# Antibody edits against a DUF6935 domain

The target is a bacterial DUF6935 domain-containing protein.

Target sequence: MDTTPRTETFTFNALPKNLAEMKALPEASLNTPHKTAALCVAALCNINNDLNATWEMLEYLNGPTQWSQSQKELVNRRLLKSKDNKSYITYAFFDGATPANSYTPTMPYTIKVTSDKNSFSEDGGYKWAKVYLHSGGADSPAPITMRYKESTGRWFVTNVMIALTDIRTPADKDPWK

Starting antibody Fv, with heavy and light chains each numbered sequentially: VH: QVQLQQSGPGLVKPSGTLSLTCAVSGASITDSNYLSWVRQSPGRGLEWIGGINIFGFTNYSPSLKSRVTMSVDQPKNQFSLHLTSVTAADTAVYYCARRRQGESYWGQGTLVTVSS VL: DIQLTQSPSSLSVSVGDRVTITCRASQAIENYFAWYQQKPGKAPKLLLYAASNLASGVPSRFSGSGSGTDFTLTISSLQPEDFATYYCQHKFMKHFFGGGTKVEIK

Predicted starting complex, target first:
């Protein structure tokens, strides 16, 4: 387990549309919290295309203890076109995406994930990580929290909700533009 | 017009608890991206204390983390700061702040004095 | 911990002057950087966020630049309402403020 402060950069020519495609990616090893965070963003980008396939990917990333029903409902409410319709947030974490260009990333899709000296901790007999996503639409980096499974050496997402709340409205959805 | 109105005692005894409340008017607190508290002492600059979002997730200044709690009261459209075990070093003007869509709204400030 | 050092701590200037205030981080940091203006007895006012973006309602004479360890606030032609104290802030995991720069009339 490497706790050295760093930024890992991940590039995708195409985002995974289902779990089989996700598992074919080298990041699917989940052996750093950075890899798991990047895949979590990539999976969420598919939510309005195929809700069931997206949740199969998220369940792979959430690990043996799944998120609560209320956490799942908050994700769906925030991002689904039929609900709050804020799925632009998921694209906001890729390089080149800003409010001015309606969060259109520079291709290929590139995402940076940062850990610092305080990102790794132990509590309650478990190892935890808090890593940070970057966005041209955020005032500060957005945390995503992880828990480590010792038997597999894998990191699993425990909470993504802060990352889904602090992104500026894109210019084309601003009624004053 | 969105306004933040602060309330709470301006005088706290050493080892007591500093408690402040920030009431939001002109908007629902549930529209807020981040709710925070900042303090400023004479001759010292601004110091971020911590923040909370509408889902209840907090982040606190490491130097204050052991003594700070924050909460949101959605029915009352308010959020609050509690700082325990205060000393004279906690004497400051305390500001609440609300961020929505990148815009910042600030309360009027409350001078809190820690004195016997 | 990352420290922010503002320089200068104070300036004596005239209306119309170009004003430059520098904020230096003790280590290379991300560009989550804000600038605030504060007048006596008032709450701070956000001027710039993400190093170079003007906040709503801020005049175009204010600009920001920088990355890594060095960040700069510039007022291209100082106006009478610009006499104030200015603070930088880095908003990462910890939301550190600089020590402030007081801009006074000469």
């Amino acid at each position: 387990m490497d706790t050295t402060p760093r930024t890992e950069t991940f590039t995708f020519n195409a985002l995974p549309k289902n779990l089989a495609e996700m598992k074919a990616l080298p990041e699917a090893s989940l052996n750093t919290p950075h890899k798991t965070a990047a895949l979590c963003v990539a999976a969420l980008c598919n939510i309005n295309n195929d809700l069931n396939a997206t949740w199969e990917m998220l369940e792979y990333l959430n690990g043996p203890t799944q998120w609560s029903q209320s956490q799942k409902e908050l994700v769906n409410r925030r991002l689904l076109k039929s609900k709050d319709n804020k799925s632009y947030i998921t694209y906001a974490f890729f390089d080149g995406a800003t409010p001015a260009n309606s969060y259109t990333p520079t291709m290929p899709y590139t995402i940076k994930v940062t850990s610092d000296k305080n990102s790794f901790s132990e509590d309650g007999g478990y190892k935890w990580a808090k890593v940070y996503l970057h966005s041209g639409g955020a005032d500060s980096p957005a945390p995503i929290t992880m828990r480590y499974k010792e038997s597999t050496g894998r990191w699993f997402v425990t909470n993504v909700m802060i990352a889904l709340t602090d992104i500026r409205t894109p210019a084309d959805k601003d009624p004053w533009k | 017009q969105v306004q933040l109105q602060q309330s709470g005692p301006g005088l706290v005894k050493p080892s007591g608890t500093l408690s402040l409340t920030c009431a939001v008017s002109g908007a629902s607190i549930t529209d807020s991206n981040y709710l925070s508290w900042v303090r400023q002492s004479p001759g010292r600059g601004l110091e971020w204390i911590g923040g909370i979002n509408i889902f209840g997730f907090t982040n606190y200044s490491p130097s204050l983390k052991s003594r700070v709690t924050m909460s949101v009261d959605q029915p009352k459209n308010q959020f609050s700061l509690h700082l325990t075990s205060v000393t004279a070093a906690d004497t400051a003007v305390y500001y609440c702040a609300r961020r929505r869509q990148g815009e910042s709204y600030w309360g009027q400030g409350t001078l809190v004095t820690v004195s016997s | 911990d990352i420290q922010l050092t503002q320089s200068p701590s104070s300036l004596s200037v005239s209306v119309g002057d170009r004003v430059t205030i520098t904020c230096r981080a003790s280590q290379a940091i991300e560009n989550y950087f804000a600038w605030y203006q504060q007048k006596p007895g008032k709450a701070p006012k956000l001027l710039l966020y993400a190093a170079s973006n003007l906040a709503s309602g801020v005049p175009s004479r204010f600009s920001g630049s920088g990355s890594g360890t060095d960040f700069t606030l510039t007022i291209s032609s100082l106006q009478p309402e610009d006499f104030a104290t200015y603070y930088c802030q880095h908003k990462f995991m910890k939301h550190f403020f600089g020590g402030g720069t007081k801009v006074e009339i000469k």

All structures and binding outcomes here are computed predictions, and none has been measured.

## Step 1: Heavy 57

Is F to L at heavy position 57, in CDR-H2, an upgrade over the starting design?

Prediction: Yes, a large one. The phenylalanine rests against target N159, M161 and I162, whereas leucine only grazes N159 and M161. Heavy R99 also loses its salt bridge to target D166. These thinner contacts do not explain the gain. The edit is kept.

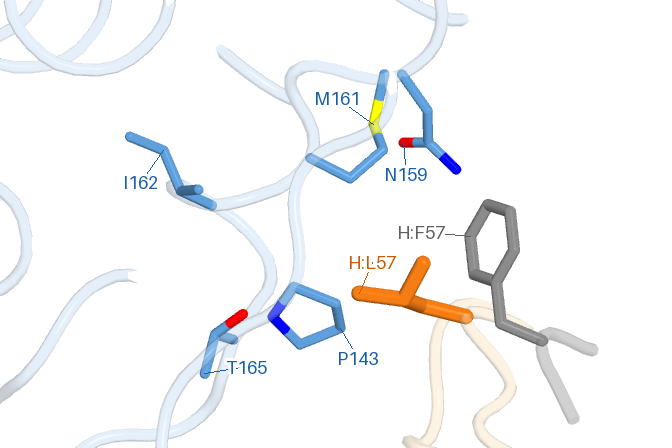
Heavy F to L at position 57 near target N159, M161 and I162, with the old side chain gray, the new one orange and target residues blue. Here and below, any dashes link polar atoms that lie close in one sampled model; a bond that most other predictions lack is treated as absent in the text.

## Step 2: Heavy 55

Does F to V at heavy position 55, in CDR-H2, leave binding intact?

Prediction: Yes, essentially untouched. The ring reaches target L74, R78 and L164, while valine retains only L164. The longer reach seems dispensable in this pose, but with no gain, heavy F55 stays.

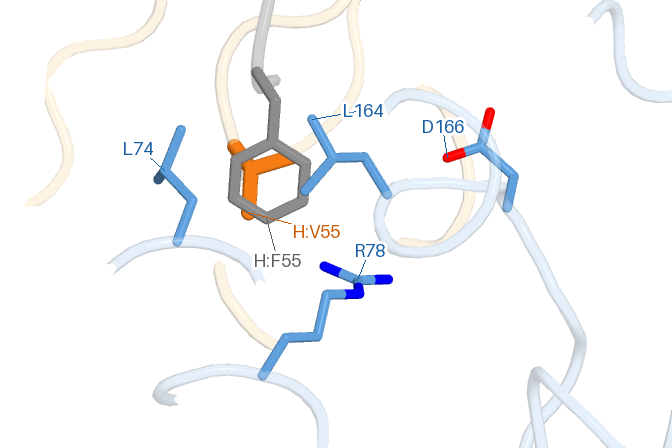
Heavy F to V at position 55, with target L74, R78 and L164.

## Step 3: Heavy 55

Suppose we introduce F to M at heavy position 55. What happens to binding?

Prediction: It decreases sharply. No reliable pose emerges, so we cannot say what replaces the ring's contacts with target L74, R78 and L164. Since valine is tolerated and methionine is not, hydrophobicity alone appears insufficient. The edit is dropped.

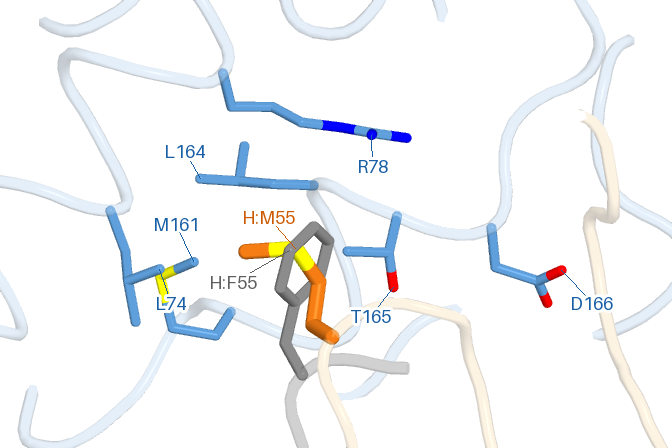
Heavy F to M at position 55, with target L74, R78 and L164.

## Step 4: Heavy 53

Is N to Y at heavy position 53, in CDR-H2, an upgrade over the best design so far?

Prediction: Yes, it is. Asparagine hydrogen-bonds to the backbone of target L164, whereas tyrosine lies against target P143 and I162, nonpolar partners suited to a ring. The pose shifts: heavy I54 meets target I162, and heavy N33 gains hydrogen bonds to target T165. The benefit may come from both the ring and the new seating. The edit is kept.

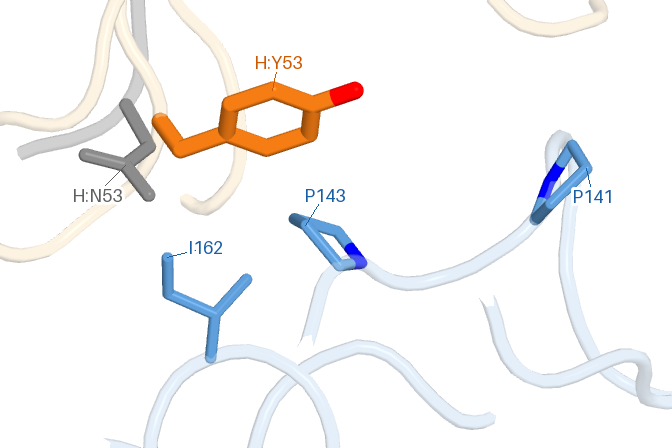
Heavy N to Y at position 53, with target P141, P143 and I162 and the old binder overlaid on the new pose.

## Step 5: Heavy 33

Does N to D at heavy position 33, in CDR-H1, leave binding intact?

Prediction: No, it impairs binding. Asparagine hydrogen-bonds to the backbone and side chain of target T165 and touches D166. Aspartate holds no lasting contact, and the pose shifts, separating heavy Y53 from target P143. Aspartate cannot donate a hydrogen bond as the amide can, and target D166 may repel it. Heavy N33 stays.

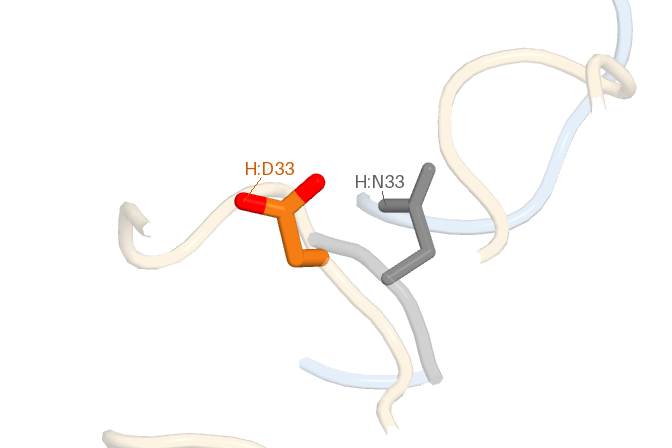
Heavy N to D at position 33, with the old binder overlaid on the new pose and no target residue close enough to draw.

## Step 6: Heavy 55

What happens to binding if we introduce F to L at heavy position 55?

Prediction: It decreases. In the current pose, the ring spans target L74, M161, I162 and T165, all in helices. Leucine reaches only M161. Lost coverage may matter here, although valine shed contacts harmlessly in the earlier pose, so size is no simple guide. Heavy F55 stays.

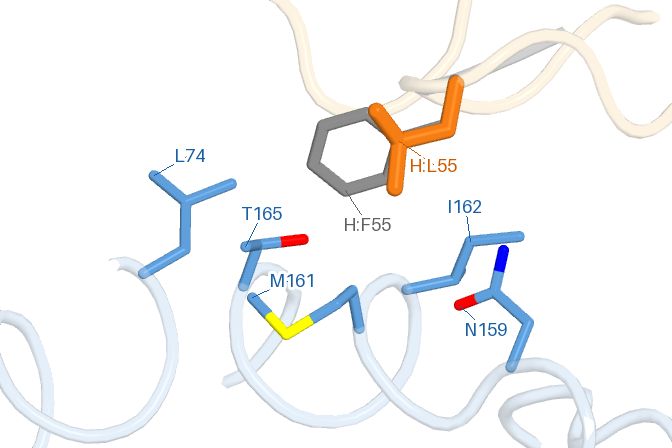
Heavy F to L at position 55, with target L74, M161, I162 and T165.

## Step 7: Light 93

Is M to I at light position 93, in CDR-L3, an upgrade over the best design so far?

Prediction: Yes, binding improves. Methionine touches target T114, D116 and Y132, and isoleucine keeps D116 and Y132. Nearby, light K91 gains a backbone hydrogen bond to target S140. The stiffer, branched side chain may help settle the loop. The edit is kept.

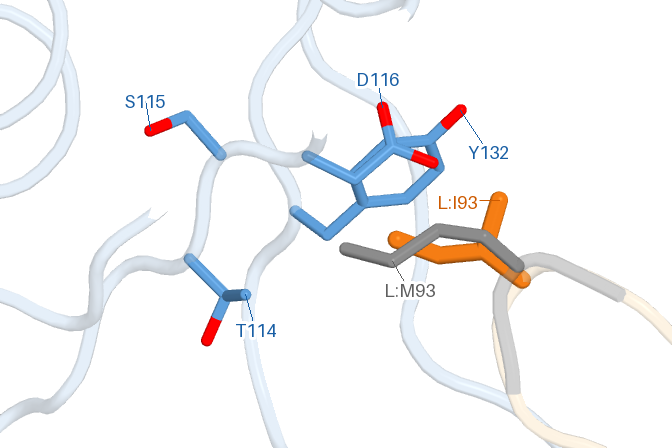
Light M to I at position 93, with target T114, D116 and Y132.

## Step 8: Light 95

Does H to A at light position 95, in CDR-L3, leave binding intact?

Prediction: No, it impairs binding severely. Histidine merely brushes target S140, and alanine has no steady partner. Yet across the interface, heavy N33 loses its hydrogen bond to the target T165 backbone, and heavy I54 leaves target I162. Histidine may therefore support the arrangement of the binding loops. It stays.

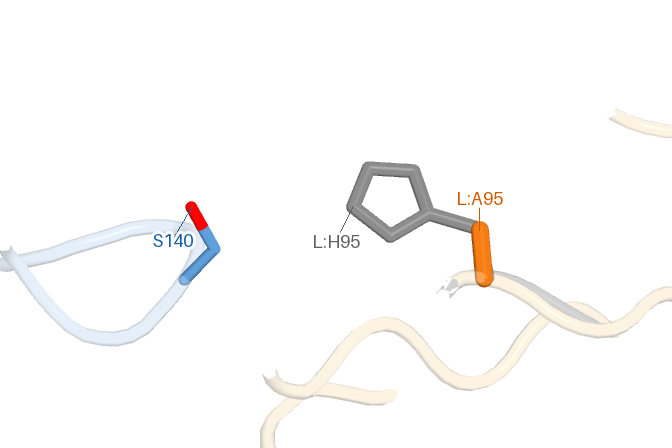
Light H to A at position 95, with target S140.

## Step 9: Heavy 30

Suppose we make T to S at heavy position 30, in CDR-H1. What happens to binding?

Prediction: It stays put. Neither residue makes lasting contact with the target, so removing a methyl group here probably changes little. Heavy T30 stays.

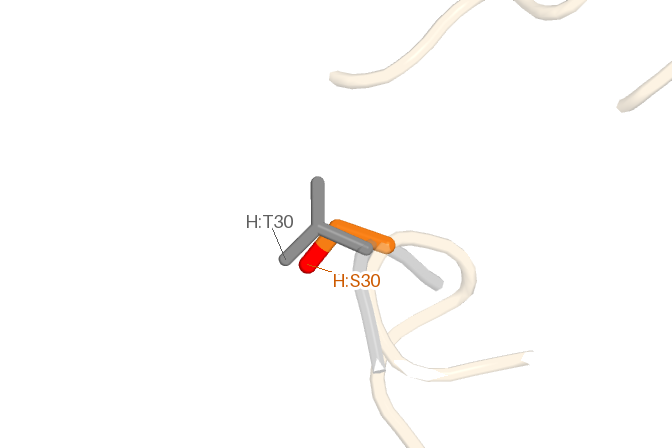
Heavy T to S at position 30, with no target residue close enough to draw.

## Step 10: Heavy 99

Is R to S at heavy position 99, in CDR-H3, an upgrade over the best design so far?

Prediction: No, it is a sideways move. Arginine touches target D139 and forms a salt bridge with D166, and serine does neither. The charge pairing looks attractive, but it may barely repay the cost of displacing water. The edit is not kept.

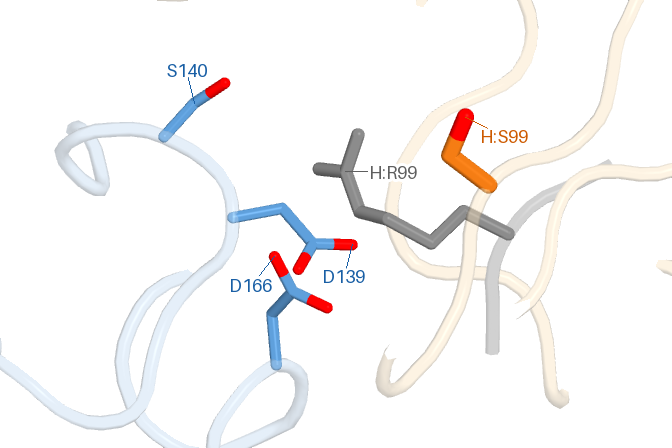
Heavy R to S at position 99, with target D139, S140 and D166.

## Step 11: Heavy 54

Does I to V at heavy position 54, in CDR-H2, leave binding intact?

Prediction: Yes, it is about the same. Both branched, nonpolar side chains sit against target I162, suggesting that isoleucine's extra carbon adds little. Heavy I54 stays.

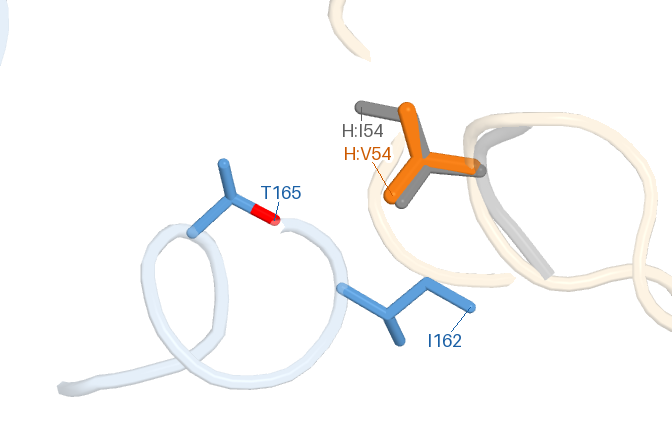
Heavy I to V at position 54, with target I162 and T165.

## Step 12: Light 32

What happens to binding with Y to R at light position 32, in CDR-L1?

Prediction: It falls steeply. Tyrosine lies across target H134, D139, S140 and P141, hydrogen-bonding to H134 and the S135 backbone. Arginine still touches H134 and bonds to the backbone of target S135 and A138, but loses the spread over D139 to P141. This loop seems to favor a broad, flat ring over a flexible cation. Light Y32 stays.

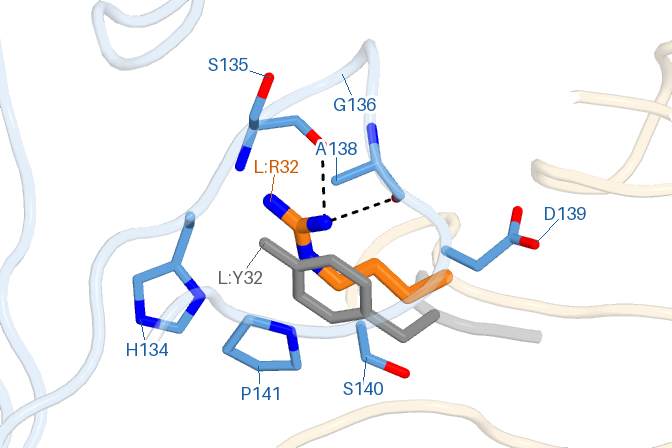
Light Y to R at position 32, with target H134, S135, A138, D139, S140 and P141.

## Step 13: Heavy 33

With light I93 now in place, is N to D at heavy position 33 an upgrade?

Prediction: No, it is a large downgrade. Aspartate only skims target T165, losing the amide's hydrogen bonds and its contact with D166. Again, heavy Y53 leaves target P143 and heavy I54 leaves target I162. A new salt bridge from heavy D31 to target R78 does not appear to compensate. Heavy N33 stays.

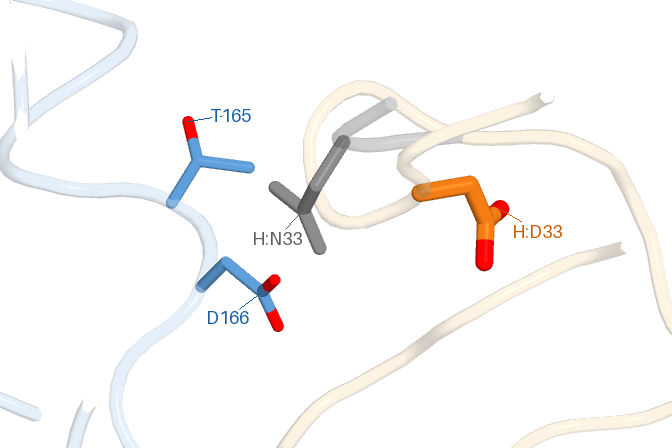
Heavy N to D at position 33, with target T165 and D166.

## Step 14: Heavy 99

Does R to Y at heavy position 99 leave binding intact?

Prediction: Yes, with little change. Tyrosine gives up arginine's contacts with target D139 and D166 and finds no stable replacement. Light K91 also loses its salt bridge to target D139, while heavy G102 gains a backbone hydrogen bond there. As with serine, the positive charge seems optional. Heavy R99 stays.

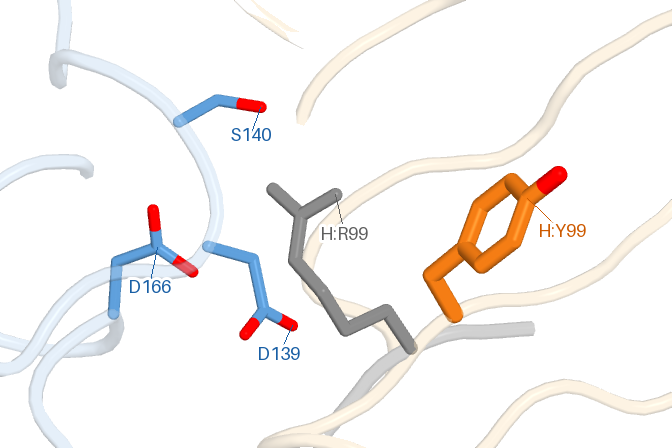
Heavy R to Y at position 99, with target D139, S140 and D166.

## Step 15: Light 93

Suppose we introduce I to K at light position 93. What happens to binding?

Prediction: It decreases greatly. Lysine keeps isoleucine's contacts with target D116 and Y132 and adds a salt bridge to D116. However, heavy Y53 and I54 lose their hold on target P143 and I162. The long, charged side chain may pull the antibody out of its better seating. Light I93 stays.

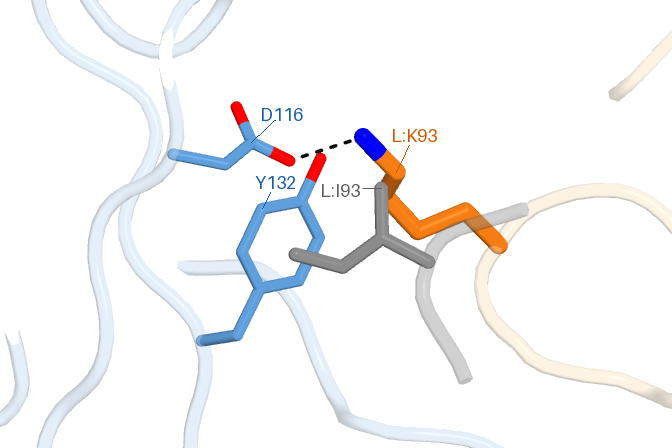
Light I to K at position 93, with target D116 and Y132.

## What this target wants

The best design overall carries F to L at heavy position 57, N to Y at heavy position 53 and M to I at light position 93. It is predicted to bind far better than the starting design, with a confidently modelled interface.

Final sequences: VH: QVQLQQSGPGLVKPSGTLSLTCAVSGASITDSNYLSWVRQSPGRGLEWIGGIYIFGLTNYSPSLKSRVTMSVDQPKNQFSLHLTSVTAADTAVYYCARRRQGESYWGQGTLVTVSS VL: DIQLTQSPSSLSVSVGDRVTITCRASQAIENYFAWYQQKPGKAPKLLLYAASNLASGVPSRFSGSGSGTDFTLTISSLQPEDFATYYCQHKFIKHFFGGGTKVEIK

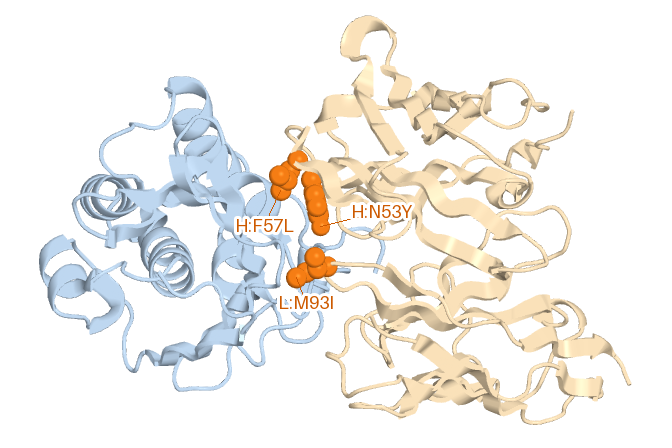
The final complex, with the target pale blue, the binder pale orange and side chains that differ from the start as orange spheres.

The predictions favor a largely nonpolar CDR-H2 gathered around target I162. That means tyrosine at heavy 53, isoleucine or valine at heavy 54, phenylalanine at heavy 55 and leucine at heavy 57, which in the final pose meets target K130, P143 and I162. Beside this patch, they favor the neutral amide of heavy N33 facing target T165.

On the light chain, they favor the ring of Y32 across target H134 and the D139 to P141 loop, and isoleucine at 93 against target Y132. They also favor keeping light H95, despite its scant direct contact. Heavy 30 and 99 tolerate the replacements tried.

The predictions argue against methionine or leucine at heavy 55, alanine at light 95, and the charges tried at heavy 33, light 32 and light 93. Against this target, modelled binding seems to depend more on side-chain fit than on added salt bridges.